Interviewer: The target is metallopeptidase ImmA from Eubacteriales.

Target sequence: METKAIAVRLVAKHHTRNPFRIADAMGFIVVLAPLVDMRGFQQRTQRRNIIYINQDLDEQQQGLVCAHELGHHLLHRGLNRMFMDHSTRIVTQKFENEAHQLSLELVYSDEELNPFLTLPIVDAAAYMGVPVSLANRRMSTVQPTLWAEFE

Starting binder: GEEELKKLRARLSEVLNTIMVDEIADEEAVAKDIRRALAEIEKEFKEEVGGNEEGIKLIEKMIKEELPANLELLKIHKGIIKELNN

Predicted starting complex, target first:
């Protein structure tokens, strides 16, 4: 299933792109915690999903972490992220790449990214708060707004 | 240096995850298990780095800087588990 389609459905279902509001609506417990170098992770316990987010990240980065962890739940149903990283390195990297893409498709609309289609990629990356490689991939999925609408 | 630090953090994360799924809420027992696990990890990685002073310093720095945060994370997690059981 394409990550873009998942993001569109979530936004339509929950009427928001705010990952914290989506997580709450999906029954996740979101916790800010002292994670040092780790940005975030999730743990399933007592039949609840808990998303831990590094308390030292700024609000934009915390939102991206939340969306990323939601992506793992949606894309990798039944898998514990920490359980998978040791035995299937290549598969784990593919799942990470997909979760990153889904998070950007969830948080940032095509409409708000359209102005960056004609700008250097570093501007889009700065706006989204991610490395250029992730920004390039996200921008490749942006649906352009056609000028022909005014003709 | 940084590659071995990554492996050490991954091993620590595995230990923390094992402790986090344990439903025993005794805070002192958890802290004791963490200290024991960290001592075992420290010994394992000191053998791997073969007495390299730079590698030992990195291990000691990680343990001293990350141990308090890891204990606090475990306290937060166990607190959530207690609330969910109520």
């Amino acid at each position: 299933m394409e990550t873009k389609a998942i993001a569109v459905r979530l936004v339509a279902k929950h009427h928001t792109r705010n990952p914290f509001r989506i997580a709450d609506a999906m029954g996740f417990i979101v916790v800010l915690a002292p994670l040092v170098d780790m940005r975030g992770f999730q743990q399933r316990t007592q039949r609840r999903n808990i998303i831990y987010i590094n308390q030292d990240l700024d609000e934009q980065q915390q939102g991206l972490v939340c969306a990323h962890e939601l992506g793992h739940h949606l894309l990798h149903r039944g898998l514990n992220r920490m359980f998978m990283d040791h035995s299937t390195r290549i598969v784990t990297q593919k799942f990470e790449n997909e979760a990153h893409q889904l998070s950007l498709e969830l948080v940032y609309s095509d409409e708000e990214l359209n102005p960056f289609l004609t700008l250097p990629i570093v501007d889009a990356a700065a706006y989204m708060g991610v490395p250029v490689s992730l920004a390039n991939r996200r921008m490749s999925t942006v649906q352009p707004t056609l000028w022909a609408e005014f003709e | 240096g940084e590659e071995e630090l990554k492996k050490l953090r991954a091993r620590l994360s595995e230990v923390l995850n094992t402790i986090m799924v344990d439903e025993i809420a005794d805070e002192e027992a958890v802290a004791k298990d963490i200290r024991r696990a960290l001592a075992e990890i420290e010994k394992e990685f000191k053998e791997e780095v073969g007495g390299n002073e730079e590698g030992i310093k990195l291990i000691e720095k990680m343990i001293k800087e990350e141990l308090p945060a890891n204990l606090e994370l475990l306290k937060i997690h166990k607190g959530i588990i207690k609330e969910l059981n109520n």

All structures and binding outcomes here come from computation, not measurement.

The first round changes the binder's third helix with H77L. Is that predicted to bind more strongly or more weakly than our reference, the starting design?

Designer: The start has no reliable pose, so His77 has no known partners. The prediction is weaker binding. Leucine gives up histidine's hydrogen bonding, but the variant can't be placed either, so the cause is unclear.

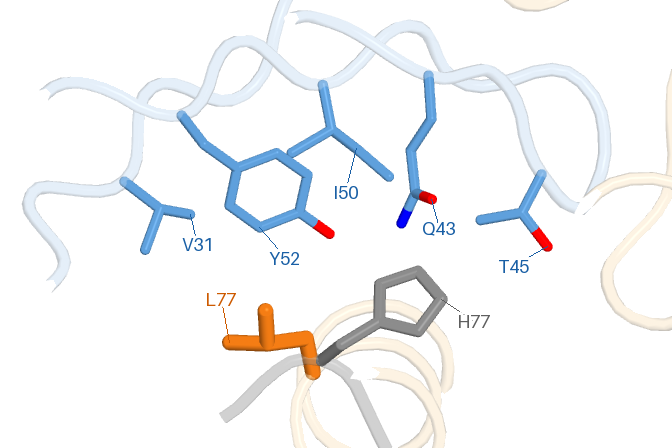
H77L, with the old side chain in gray, the new in orange, and target residues including Ile50 and Tyr52 in blue. Here and below, any dashes link polar atoms that lie close in one sampled model; the discussion ignores those that don't recur across predictions.

Interviewer: Binder Ile76 likewise has no known partners. Does I76K leave predicted binding intact?

Designer: No, it impairs it. A charge replaces a hydrophobic side chain, but there is no dependable structure to explain the loss.

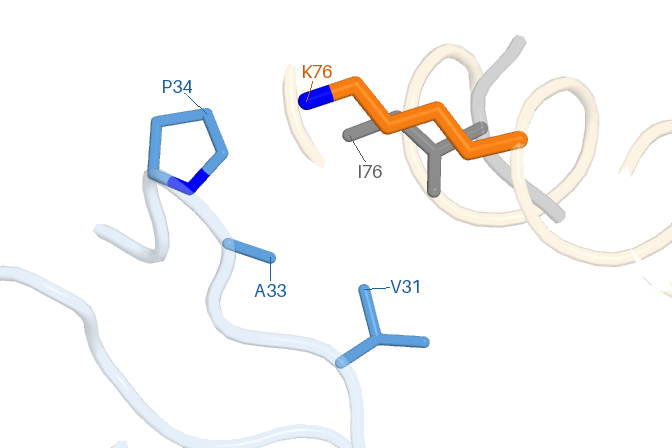
I76K with target Val31, Ala33 and Pro34.

Interviewer: If E66F and L74F, on that same unplaced helix, were the only differences, would binding stay the same?

Designer: No, it is predicted to increase, and this becomes the reference. The binder now has a defined pose, yet neither phenylalanine touches the target steadily. The contacts don't explain the gain, and neither change can take sole credit.

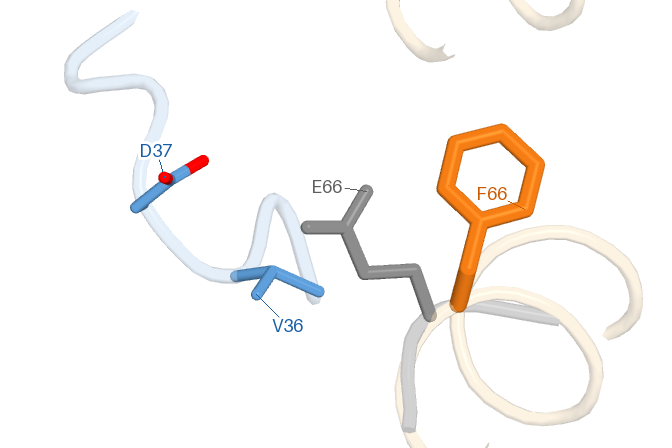
E66F with target Val36 and Asp37.

Interviewer: Next come L16E, A69K and I80L. Binder Leu16 rests on target Met38, Ala69 grazes target Pro34 and Val36, and Ile80 lies against target Val31 and Ile50. Stronger or weaker?

Designer: Much weaker in the prediction, with no reliable pose. Two new charges beside nonpolar residues may be costly, though the altered branching at 80 could matter too.

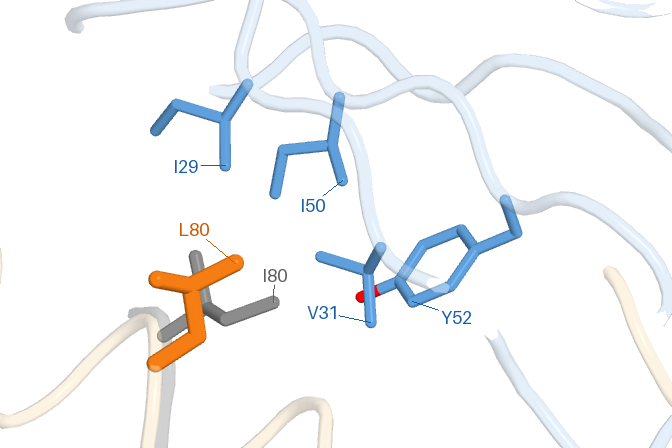
I80L with target Ile29, Val31, Ile50 and Tyr52.

Interviewer: Binder Glu72 sits against target Pro34, His77 packs and hydrogen-bonds with target Tyr52, and Ile81 meets target Thr45 and Gln46. Do E72N, H77F and I81Y leave binding intact?

Designer: No, predicted binding falls sharply and the placement becomes uncertain. Phenylalanine cannot keep that hydrogen bond, but its share of the loss is unknown.

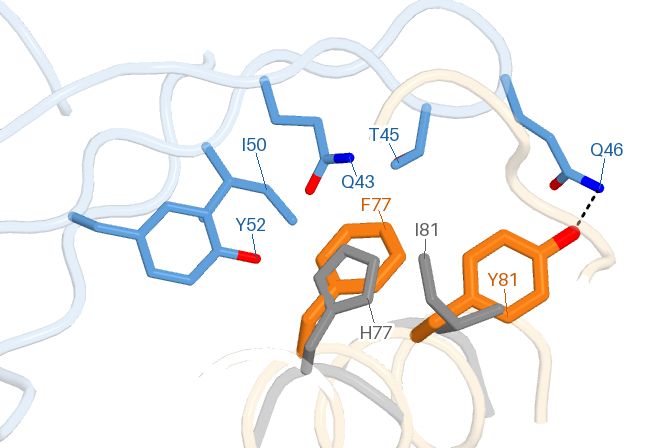
H77F and I81Y with target residues including Thr45, Gln46 and Tyr52.

Interviewer: In the binder's first helix, Arg9 forms a salt bridge with target Asp37, Val21 brushes target Gln43, and Glu23 skims target Thr45 and Gln46. With only R9D, V21L and E23N, would binding hold steady?

Designer: No, it is expected to decrease, and no clear pose emerges. Turning the salt bridge into a pair of like charges plausibly contributes.

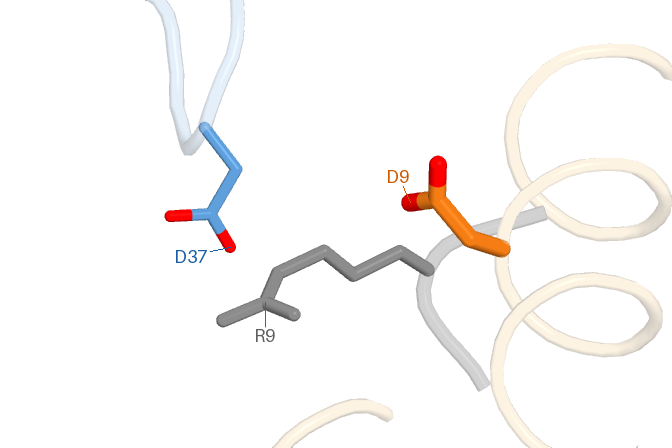
R9D with target Asp37.

Interviewer: Now take V21L, E72N and I76G. Binder Val21 brushes target Gln43, Glu72 meets target Pro34, and Ile76 lightly touches target Val31, Ala33 and Pro34. A stronger binder or a weaker one?

Designer: A far weaker one, as modelled, with no trustworthy placement. Glycine removes a hydrophobic side chain and tends to loosen helices, which may be part of the reason.

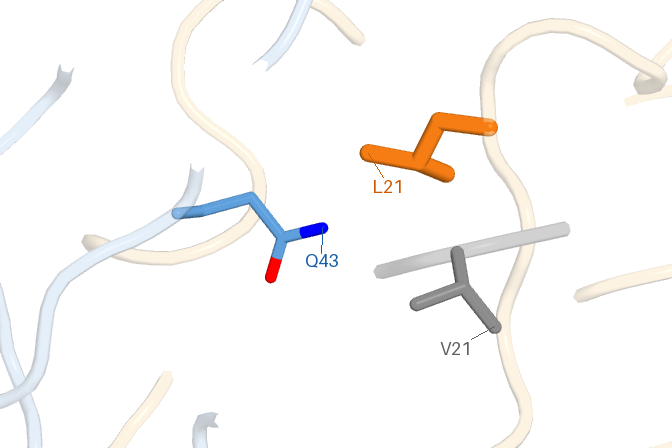
V21L laid onto the earlier design's pose, with target Gln43.

Interviewer: Does I76V alone, at that light contact with target Val31, Ala33 and Pro34, preserve binding?

Designer: No, predicted binding drops and the pose is uncertain. Valine is just one carbon smaller, so isoleucine's reach may matter more than its faint contacts suggest. That also fits the losses with lysine and glycine.

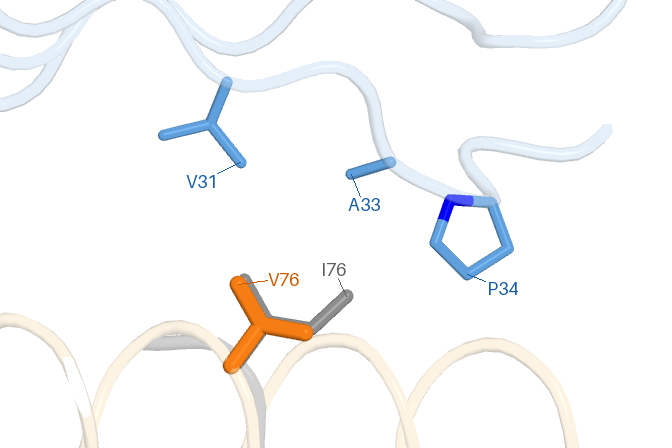
I76V with target Val31, Ala33 and Pro34.

Interviewer: Suppose I76V comes with A69W, where the binder's alanine grazes target Pro34 and Val36. Would binding match the reference?

Designer: No, it is predicted to fall steeply, without a settled pose. That is a larger loss than with I76V alone, suggesting that tryptophan is too bulky here.

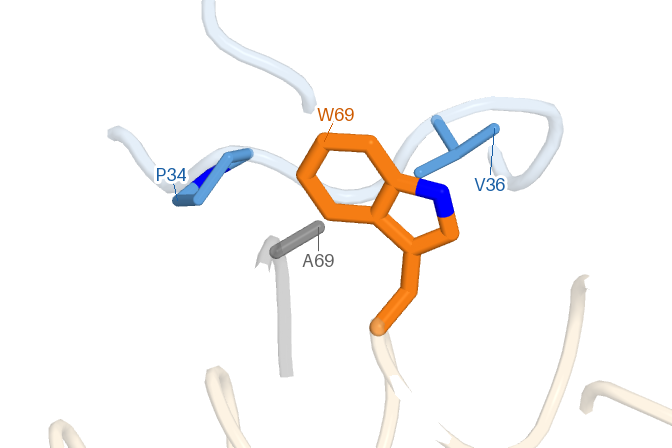
A69W with target Pro34 and Val36.

Interviewer: R9H, A69K and I80M alter the salt bridge to target Asp37, the light touch on its Pro34 and Val36, and the packing against its Val31 and Ile50. Stronger or weaker?

Designer: Weaker, by prediction, and the new contacts can't be assigned. Histidine is shorter than arginine and mostly neutral, so it probably gives up the salt bridge, but any of these changes could be responsible.

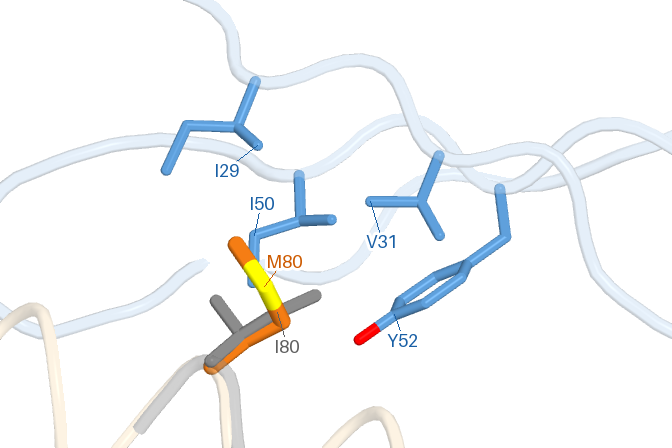
I80M with target Ile29, Val31, Ile50 and Tyr52.

Interviewer: Binder Glu72 lies against target Pro34. Does E72M leave binding intact?

Designer: No, it impairs computed binding and leaves the pose unresolved. Methionine might seem a natural partner for proline's ring, but glutamate may suit a partly exposed spot, with its carbons on the ring and its charge in water.

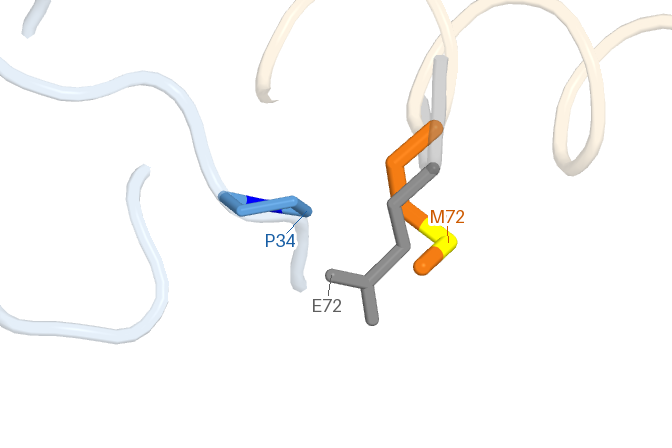
E72M with target Pro34.

Interviewer: Binder Leu73 nestles against target Leu35 and Tyr52. If L73R were the only difference, would binding remain the same?

Designer: No, the prediction is a large decrease, with no dependable pose. The likely reason is that arginine brings a charge onto a hydrophobic patch, where shedding its water is expensive.

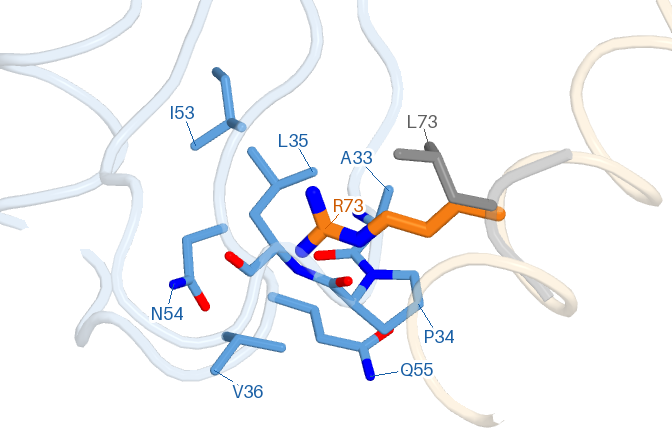
L73R laid onto the earlier design's pose, with target residues including Pro34, Leu35 and Val36.

Interviewer: Then N17Q and H77M. Binder Asn17 has no steady partner, while His77 packs and hydrogen-bonds with target Tyr52. Stronger or weaker?

Designer: Neither; predicted binding is about equal, and the reference stays. Binder Gln17 reaches target Phe41, and Met77 meets target Phe41 and Tyr52. The pose shifts, bringing binder Ile76, Ile81 and Leu84 against target Pro34, Gln43 and Ile50, respectively. Binder Arg9 loses its salt bridge, and Met20 and Leu73 leave target Tyr52. The new packing seems to offset those losses.

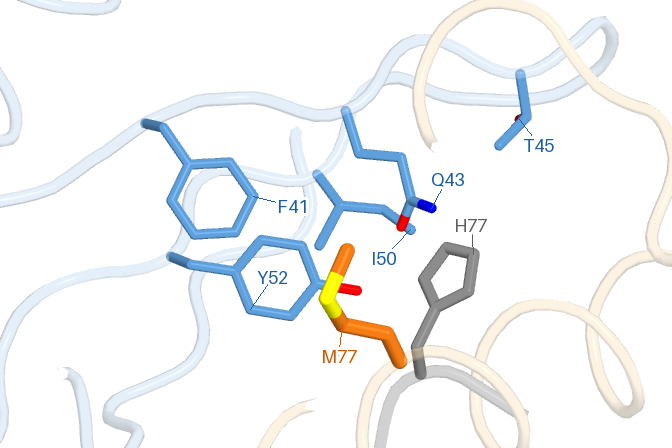
H77M with target residues including Phe41 and Tyr52.

Interviewer: Binder Glu23 skims target Thr45 and Gln46, Glu72 meets target Pro34, and Leu84 rests on target Ile29, Gln46 and Arg48. Do E23F, E72D and L84Y preserve binding?

Designer: No, modelled binding weakens and the placement is unclear. Tyrosine may crowd leucine's spot, or aspartate may fall short of the proline; the effects can't be separated.

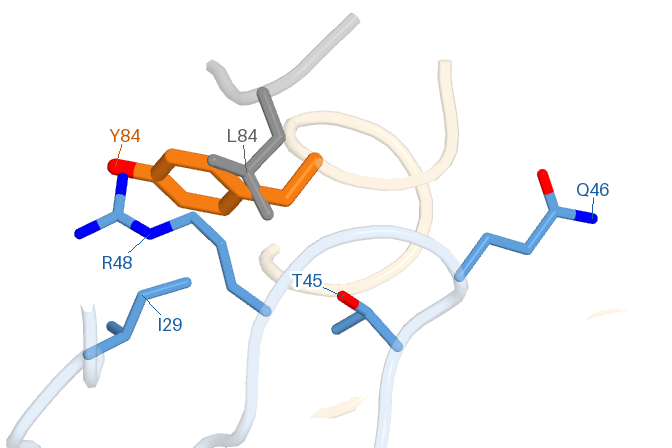
L84Y with target Ile29, Thr45, Gln46 and Arg48.

Interviewer: Binder Asn85 only just reaches target Gln46. With N85K alone, would binding be unchanged?

Designer: No, it is predicted to increase, making this the reference. Lys85 packs against target Gln46, although binder Ile81 loses target Thr45. Lysine's longer chain probably offers more surface to the glutamine.

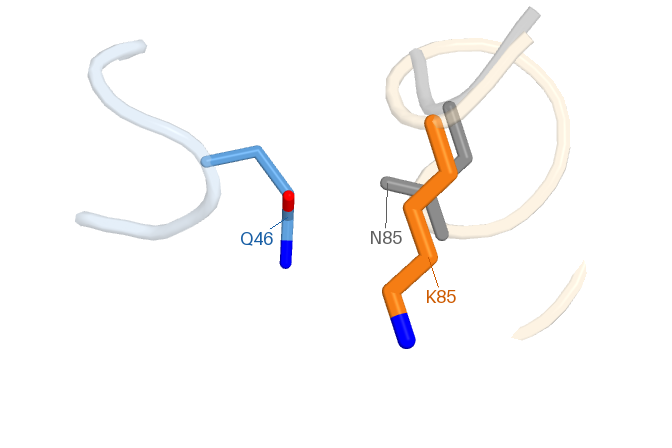
N85K with target Gln46.

Interviewer: Next are V30D, N52D and I81L. The binder's loop residues Val30 and Asn52 have no steady target contact, and Ile81 leans on target Gln46. Stronger or weaker?

Designer: Much stronger in the prediction, so all three carry forward. Leu81 sits against target Thr45, while neither aspartate makes steady contact. Binder Ser13 gains a hydrogen bond to target Asp37, Asn17 meets target Met38, and Met20 moves from target Phe41 and Tyr52 to Leu35. Binder Leu16 loses target Met38. The first helix may be better seated, but no single change can be credited.

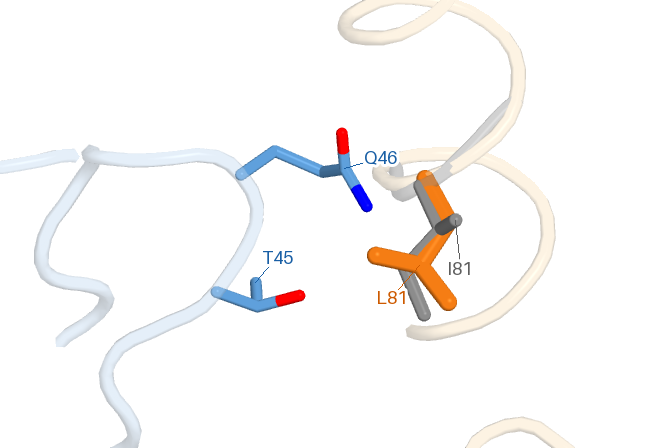
I81L with target Thr45 and Gln46.

Interviewer: Binder Met20 now lies against target Leu35 and Met38, while binder Ile56 has no steady target contact. Do M20I and I56K leave binding intact?

Designer: Yes, predicted binding is essentially untouched, and the reference stays. Neither new residue holds a target contact, and binder Phe66 loses one it has by now formed with target Asp37. The methionine's packing appears dispensable here.

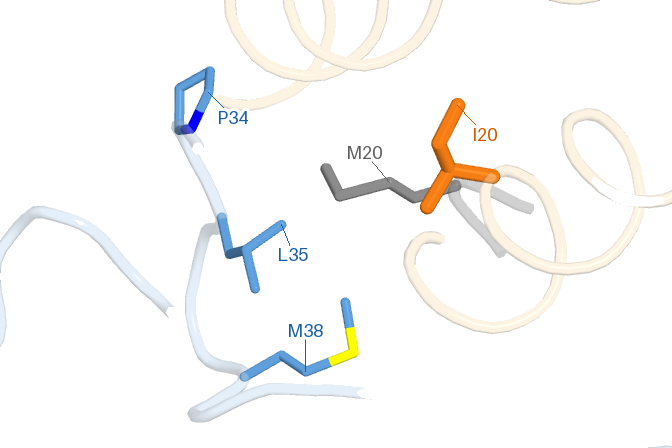
M20I with target Pro34, Leu35 and Met38.

Interviewer: Binder Ala25 grazes target Gln43, and Ala69 now rests on target Pro34. With only A25E and A69G, would binding stay the same?

Designer: No, it is predicted to drop greatly. Glu25 packs against target Gln43, but Gly69 scarcely reaches the proline, and binder Met20 loses target Leu35 and Met38. Glycine may cost both a useful methyl group and helix stability, though the glutamate could contribute.

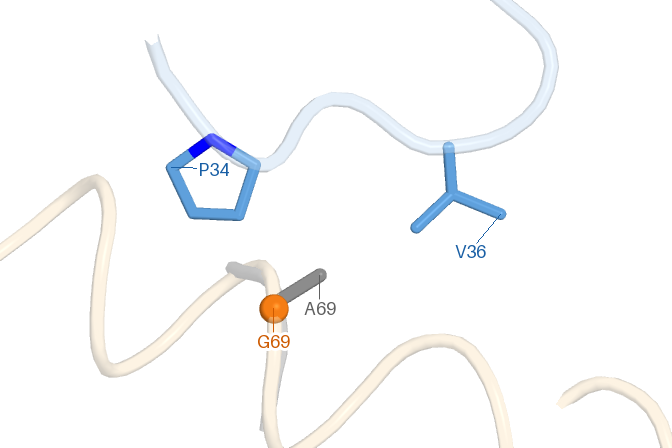
A69G with target Pro34 and Val36.

Interviewer: Which design comes out best overall?

Designer: The one from round sixteen, carrying V30D, N52D, E66F, L74F, I81L and N85K. It has a confidently modelled interface and is predicted to bind far better than the start.

Final binder: GEEELKKLRARLSEVLNTIMVDEIADEEADAKDIRRALAEIEKEFKEEVGGDEEGIKLIEKMIKEFLPANLELFKIHKGILKELKN

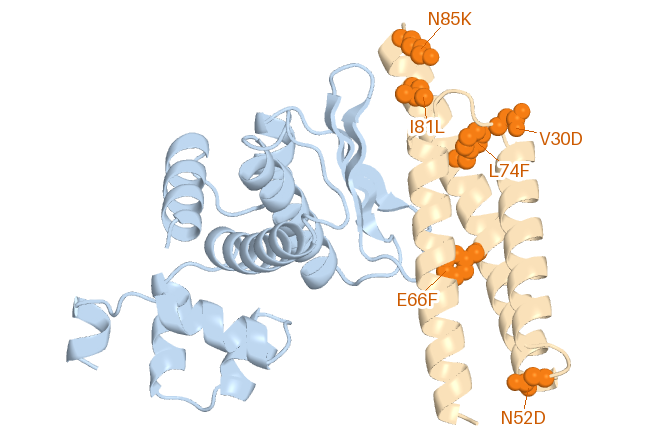
The final complex, with the target in pale blue, the binder in pale orange and side chains that differ from the start as orange spheres.

Interviewer: What does this target want from a binder?

Designer: The predictions favor hydrophobic side chains along the binder's third helix, covering the target's strands and neighboring loops. Leu73 meets target Leu35, Phe41 and Tyr52; Ile80 meets target Ile50 and Tyr52; Leu81 meets target Thr45; and Leu84 meets target Ile29, Gln46 and Arg48. Binder His77 hydrogen-bonds to that tyrosine, though methionine is tolerated alongside N17Q, and a long lysine at 85 reaches target Gln46.

Beside target Pro34, they favor the binder's small Ala69 and its Glu72, with binder Glu65 and Phe66 on target Val36. The first helix adds Ser13's hydrogen bond to target Asp37, while binder Asn17, Val21 and Ile24 cover target Met38, Phe41 and Gln43 between them.

Single changes argue against arginine at binder position 73, lysine or valine in place of Ile76, methionine at 72 and, in the starting design, leucine at 77. Less certainly, because the changes come in groups, the predictions also disfavor glycine in the third helix, bulk or charge at 69, and replacing Ile80.